User: The target is a DUF3885 domain-containing protein from Clostridium, possibly just one domain of it.

Target sequence: MTVNQFKEDTITNDLSFFYRDKEYFIFLLNDGYHVGQYDDESNEKVFGKYKDIDKNFNDMIENWFIEDKLLKNIINEIKINY

Starting nanobody: QVKLQESGGGLVQPGESLTLSCAVSVRLPRNPDLGWYRQAPGKQREMVASISYEGSELYLDSVKGRFTVSRDNTKNTVKLQMNSLKPEDTAIYYCNAKVKLLSNVTDYWGQGTQVTVSS

Here is the predicted structure of the unmutated complex.
């Protein structure tokens, strides 16, 4: 999937996805992107620094680490639960 | 947005049974309680039943022994079995989840399903 397709999915849906054997969520709420791992509360973050949703999305993909990798570098490796 | 979708409402006679079901569109983070609320015309919305992720149940006194709430955490569903229905049970029934993330509390509501018990 392209980065733009992924961005549209994060705007239109609250997502869950697998990376390897672990499950994660991306929920766009009124104060920004809330992201984390279902089974590990220490891995929860909020990307809501900007009013512009596009800037918050870019901040999320460039600064959220999943198993030592940036989200932007693994978009083609995640399995979205539709 | 998380979407909650109720089904199973309808028109029944007193003493009959209905089963309401609520499908949740995505696994909810942090294992919130799920619940059922109802609102009759001219009245405030009231909690009818709730069930924790672990299976602990809570009921409105007037429905105890007649209604049973259950959940299936693998299917992201919650159900309300309504037995021995009475005209005073007539209302719109709403599914609810309250999700707490870091500094954000979000209350998710379904659109409601009508239950009518004829008199």
């Amino acid at each position: 999937m392209t980065v733009n397709q992924f961005k549209e999915d994060t705007i239109t849906n609250d997502l869950s996805f697998f990376y390897r054997d672990k499950e994660y969520f991306i929920f766009l709420l009124n104060d920004g992107y809330h992201v984390g791992q279902y089974d590990d509360e220490s891995n929860e973050k909020v990307f809501g620094k900007y009013k512009d949703i596009d800037k918050n999305f870019n901040d999320m993909i460039e600064n959220w680490f999943i198993e030592d990798k940036l989200l932007k570098n693994i978009i083609n490796e995640i399995k979205i639960n539709y | 947005q998380v979407k909650l979708q109720e089904s199973g409402g309808g028109l029944v006679q007193p003493g009959e049974s209905l089963t309401l079901s609520c499908a949740v569109s995505v696994r909810l983070p942090r294992n919130p309680d799920l619940g059922w609320y109802r609102q009759a015309p001219g009245k405030q919305r009231e909690m009818v039943a709730s069930i924790s992720y672990e299976g602990s149940e809570l009921y409105l006194d007037s429905v105890k022994g007649r209604f049973t709430v259950s959940r299936d955490n693998t299917k992201n569903t919650v159900k309300l079995q309504m037995n021995s229905l009475k005209p005073e049970d007539t209302a719109i029934y709403y599914c609810n989840a309250k999700v707490k993330l870091l500094s954000n509390v979000t209350d998710y509501w379904g659109q409601g399903t009508q239950v009518t018990v004829s008199s």

How does this design sit on the target?

Advisor: All structures and effects of substitutions here are inferred computationally, not measured. Numbering runs sequentially along each chain, without an antibody scheme.

In CDR1, binder V26 and P29 lie against target F27, with P29 also touching target F25 and Y38. Binder R27 forms salt bridges with target E23 and D39, and binder R30 with target E44. In CDR3, binder L101 meets target F25, H34 and E44, binder L102 rests on target E44, K45 and V46, and binder N104 hydrogen-bonds to target N30 and D31. Framework V2 touches target D14 and F27.

User: What happens to binding in the V26->I variant?

Advisor: It is predicted to go up. Both side chains touch target F27, so the contacts offer no clear explanation, though the extra carbon may cover the ring better. This becomes the best design so far.

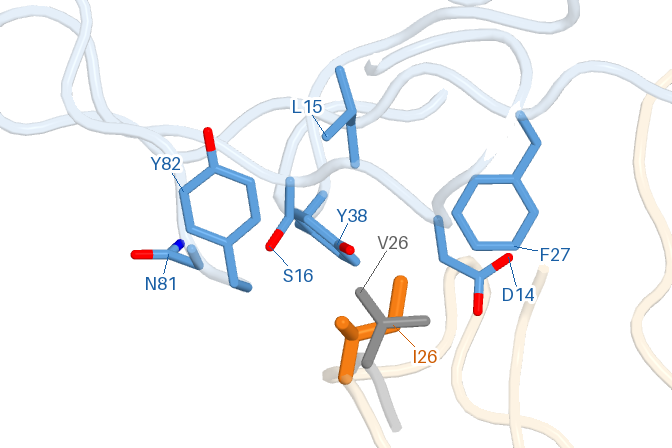
V26->I near target L15, S16 and F27, with the old side chain gray, the new one orange and target residues blue. Each close-up shows one of several predicted models, with close polar atoms joined by dashes; the text follows the consensus of the predictions, so the two can differ.

User: Does R30->G/L102->G strengthen or weaken the complex?

Advisor: It weakens the modelled complex. Position 30 loses its salt bridge to target E44 and every other steady contact. Position 102 leaves target E44, K45 and V46, only grazing H34. Either loss could be responsible, and neither substitution is kept.

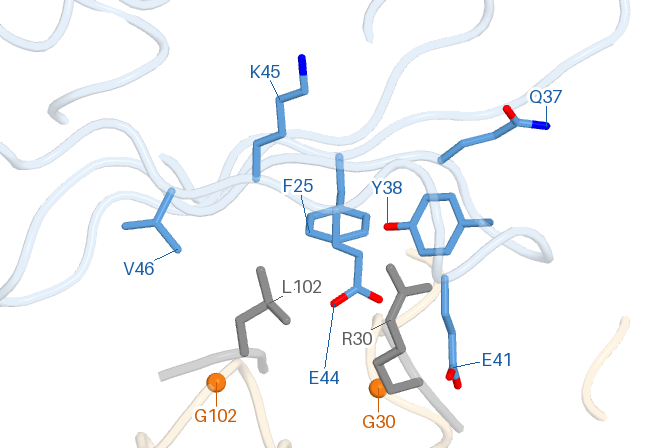
R30->G/L102->G with target E41, E44 and V46.

User: Does L101->F/S103->N help or hurt?

Advisor: It helps predicted binding. Binder F101 retains target H34 and E44 while trading F25 for F27 and L29, a greasy patch suited to an aromatic ring. Binder N103 brushes target D31, where serine had no steady partner. Credit cannot be divided from this variant alone, and both join V26->I in the best design so far.

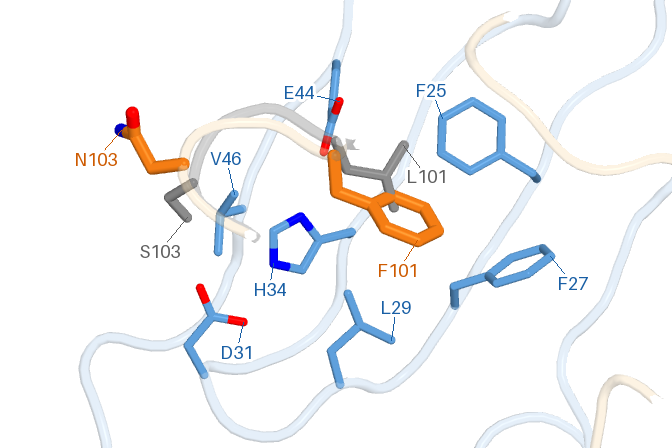
L101->F/S103->N with target F27, L29, D31 and H34.

User: Is the N104->P version a better binder than the best design so far?

Advisor: No, it is predicted to be far poorer. Asparagine hydrogen-bonds to target N30 and D31 and touches L29, whereas proline only skims D31. Proline cannot donate hydrogen bonds and may also distort the loop. N104 stays.

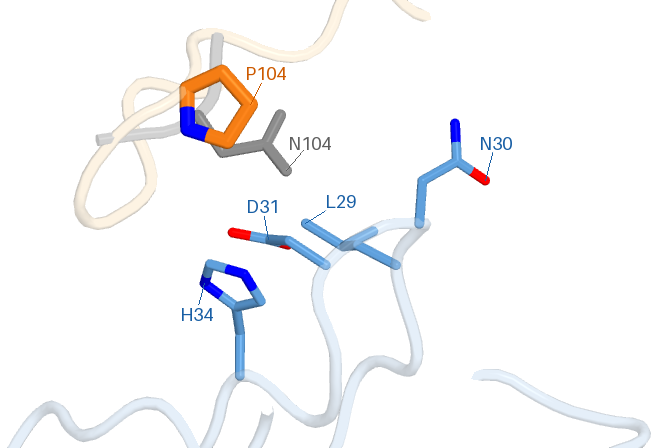
N104->P with target L29, N30 and D31.

User: Is P29->L/F101->I beneficial, detrimental or neutral?

Advisor: Strongly detrimental, by prediction. Binder P29 and F101 both bear on target F27 and its neighbours. With both replaced, the nanobody cannot be placed reliably, so there are no new contacts to interpret. The pair is dropped.

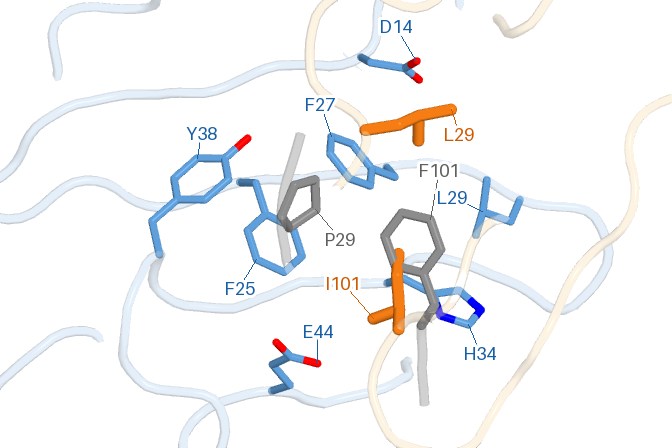
P29->L/F101->I with target F25, F27 and Y38.

User: Is F101->I alone a weaker or stronger partner for the target?

Advisor: Much weaker, the prediction suggests. Isoleucine keeps target H34 and E44 but misses F27 and L29, probably lacking the ring's reach. It is damaging by itself, so the previous result need not reflect P29->L. F101 stays.

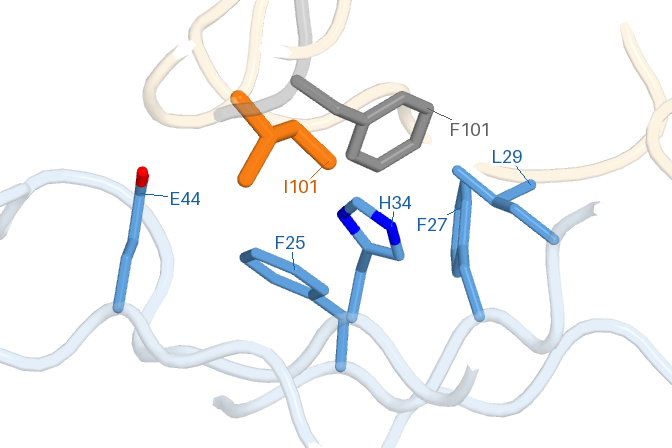
F101->I with target F27, L29 and H34.

User: What happens to binding with T106->F?

Advisor: It is expected to fall sharply. Phenylalanine presses on target L29, which threonine hardly reaches, but binder N104 loses that same residue and binder F101 loses target E44. The ring may crowd its CDR3 neighbours, and T106 stays.

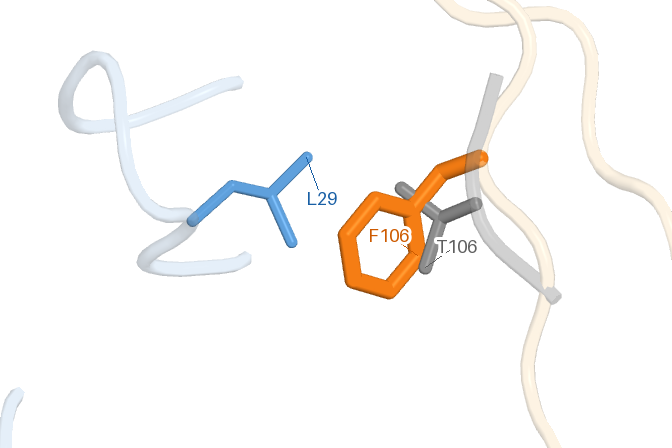
T106->F with target L29.

User: Does L102->N strengthen or weaken the complex?

Advisor: It greatly weakens the predicted complex. Leucine covers target V46 and E44, with a backbone hydrogen bond to the latter, while asparagine just grazes E44. A polar amide seems a poor match for valine, so L102 stays.

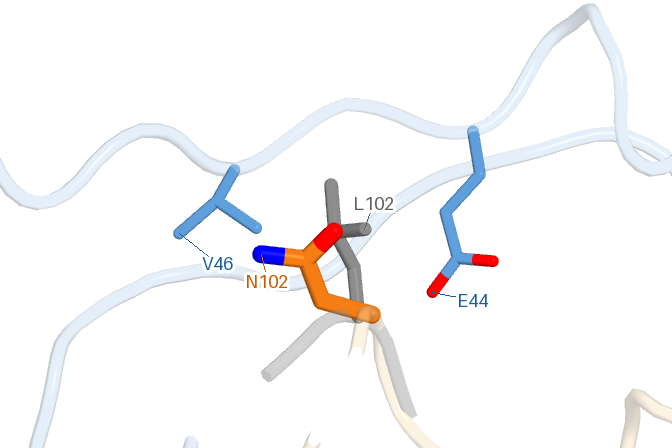
L102->N with target E44 and V46.

User: Does N104->F/Y108->T help or hurt?

Advisor: It badly hurts modelled binding. Binder F104 lies against target L29 and H34 but gives up the hydrogen bonds to N30 and D31. Binder T108 loses tyrosine's light touch on target F27 and L29. The lost bonds echo N104->P, though either substitution could be to blame. Neither is kept.

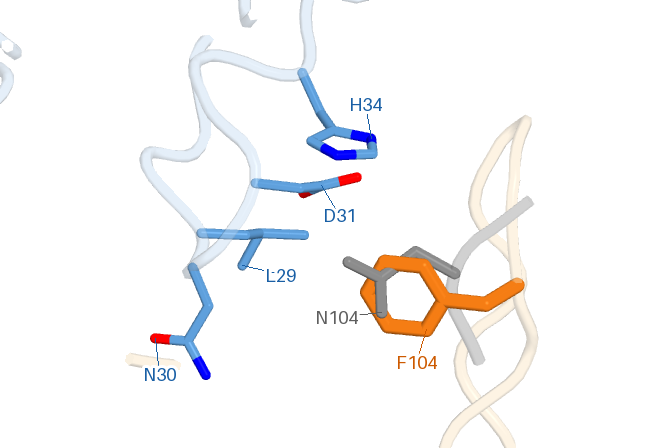
N104->F with target L29, N30, D31 and H34.

User: Does L28->G/T106->I make a better binder?

Advisor: No, a far poorer one in the prediction, with no dependable placement on the target. Glycine removes a side chain that touches target F27 and may loosen CDR1, while isoleucine alters a position beside target L29. Their effects cannot be separated, and both are discarded.

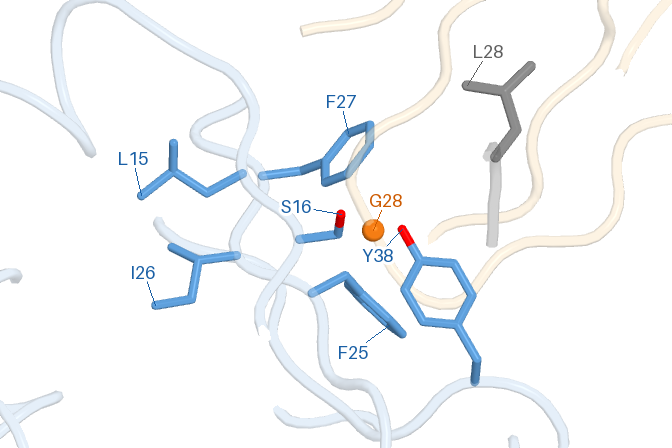
L28->G, laid onto the earlier design's pose, with target F25, F27 and Y38.

User: Which label fits Y108->K: beneficial, detrimental or neutral?

Advisor: Detrimental to predicted binding. Lysine gains a salt bridge with target D14 but gives up tyrosine's light contact with target F27 and L29, and binder R27 loses its bridge to target E23. The new charge pair apparently fails to compensate, so Y108 stays.

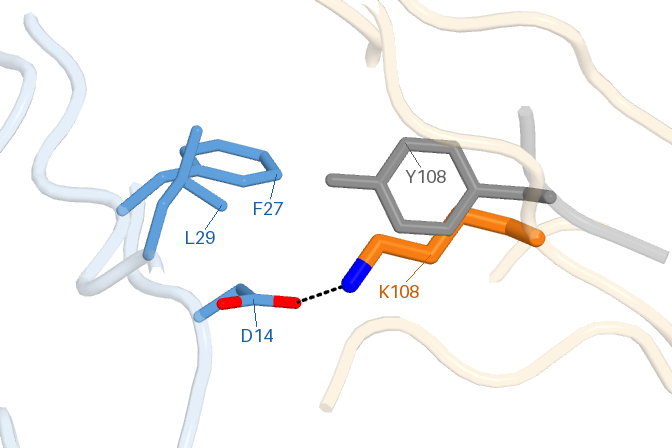
Y108->K with target D14, F27 and L29.

User: Is the L28->N variant a weaker or stronger partner?

Advisor: Far weaker, as computed, and its position on the target is uncertain. Leucine's contact with target F27, or its support for the CDR1 shape, may need a nonpolar side chain, which would also fit the glycine variant. L28 stays.

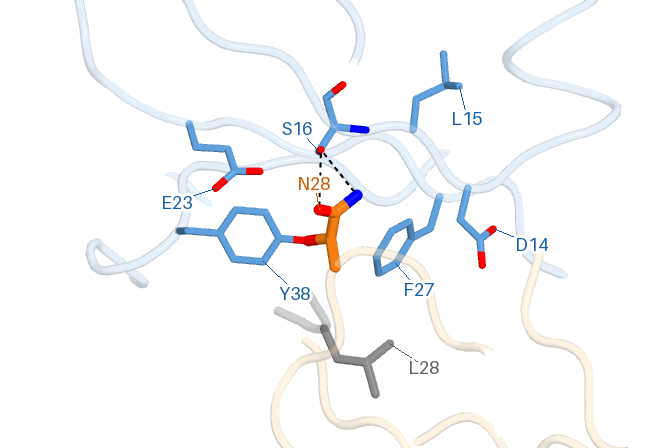
L28->N with target L15, F27 and Y38.

User: What happens to binding with Y108->E?

Advisor: It drops steeply in the model. In place of a ring near target F27 and L29, a negative charge sits close to target D14. Repulsion could explain a large loss, while lysine's setback suggests the ring itself also matters. Y108 is retained.

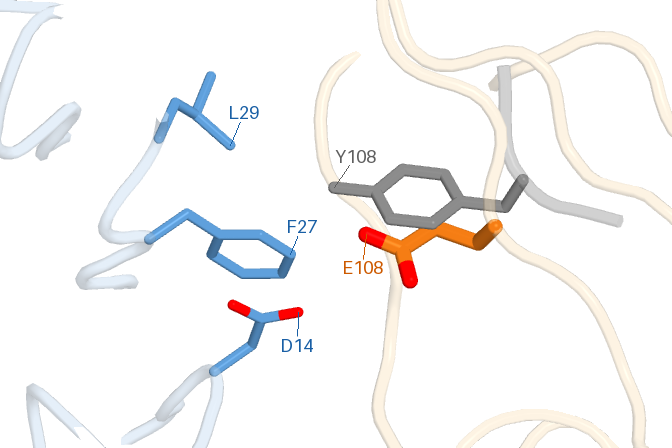
Y108->E with target D14, F27 and L29.

User: Does F101->L strengthen or weaken the complex?

Advisor: It is predicted to weaken it. Leucine returns to target F25, H34 and E44, leaving F27 and L29, and binder L28 also loses target F27. Since N103 is still present, this isolates a benefit from phenylalanine, which stays.

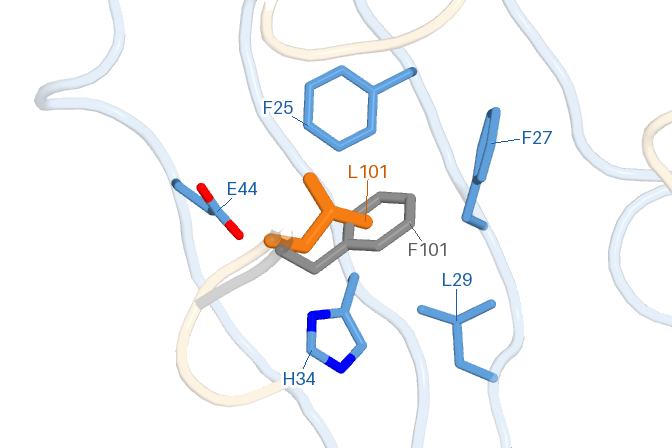
F101->L with target F25, F27, L29 and H34.

User: Does R30->Y help or hurt?

Advisor: It hurts predicted binding considerably. Tyrosine touches target F25, H34 and E44 and hydrogen-bonds to H34, but forfeits arginine's salt bridge to E44 and hydrogen bonds to E41. This acidic spot seems to prefer a positive charge, so R30 stays.

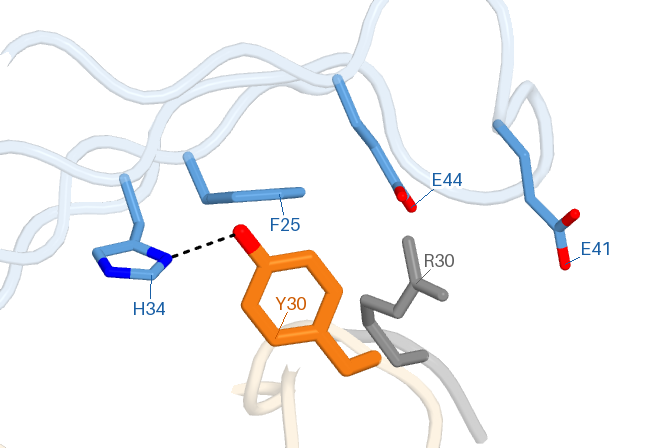
R30->Y with target F25, H34, E41 and E44.

User: Is the L102->S/Y108->L version a better binder?

Advisor: No, it is expected to be much poorer. Binder S102 preserves the backbone hydrogen bond to target E44 but no longer covers V46. Binder L108 skims target L29 and misses F27. Either could contribute, and neither is kept.

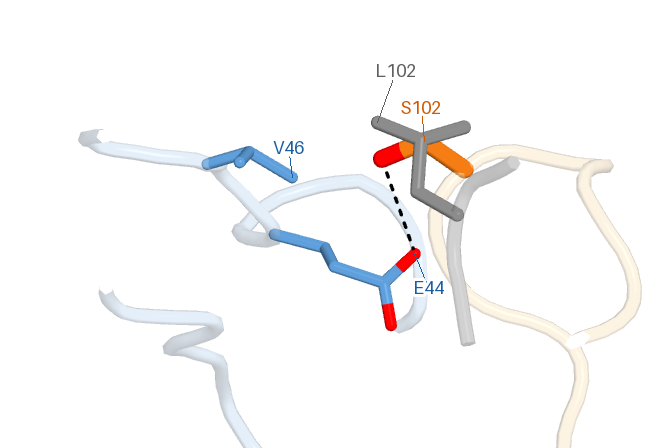
L102->S with target E44 and V46.

User: Which design is best overall, and what does this target want?

Advisor: The best carries V26->I/L101->F/S103->N. Its predicted binding is far better than the starting design's, with moderate confidence in the interface.

Final sequence: QVKLQESGGGLVQPGESLTLSCAVSIRLPRNPDLGWYRQAPGKQREMVASISYEGSELYLDSVKGRFTVSRDNTKNTVKLQMNSLKPEDTAIYYCNAKVKFLNNVTDYWGQGTQVTVSS

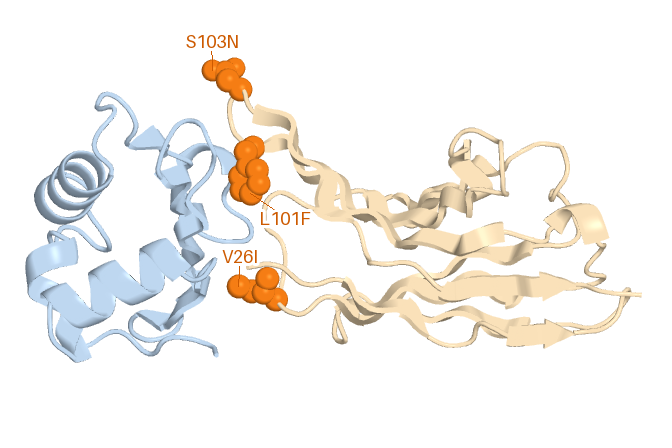
The whole final complex, with the target pale blue, the binder pale orange and side chains that differ from the start as orange spheres.

The predictions favor nonpolar cover around target F27, supplied by binder V2, I26, L28, P29 and F101. At binder position 101, an aromatic ring reaching target F27 and L29 outperforms leucine and isoleucine. Leucine at binder position 102 suits target V46.

Around that patch, they favor binder R30 against target E41 and E44, and binder N104 hydrogen-bonding to target N30 and D31. Binder R27 pairs with target E23 and D39, although its importance is untested, as is the separate value of N103.

They disfavor asparagine at binder positions 28 and 102, proline at 104, a bulky ring at 106, and replacing Y108 with a charge, especially a negative one beside target D14. A new contact is no guarantee of a predicted gain when established ones are lost with it.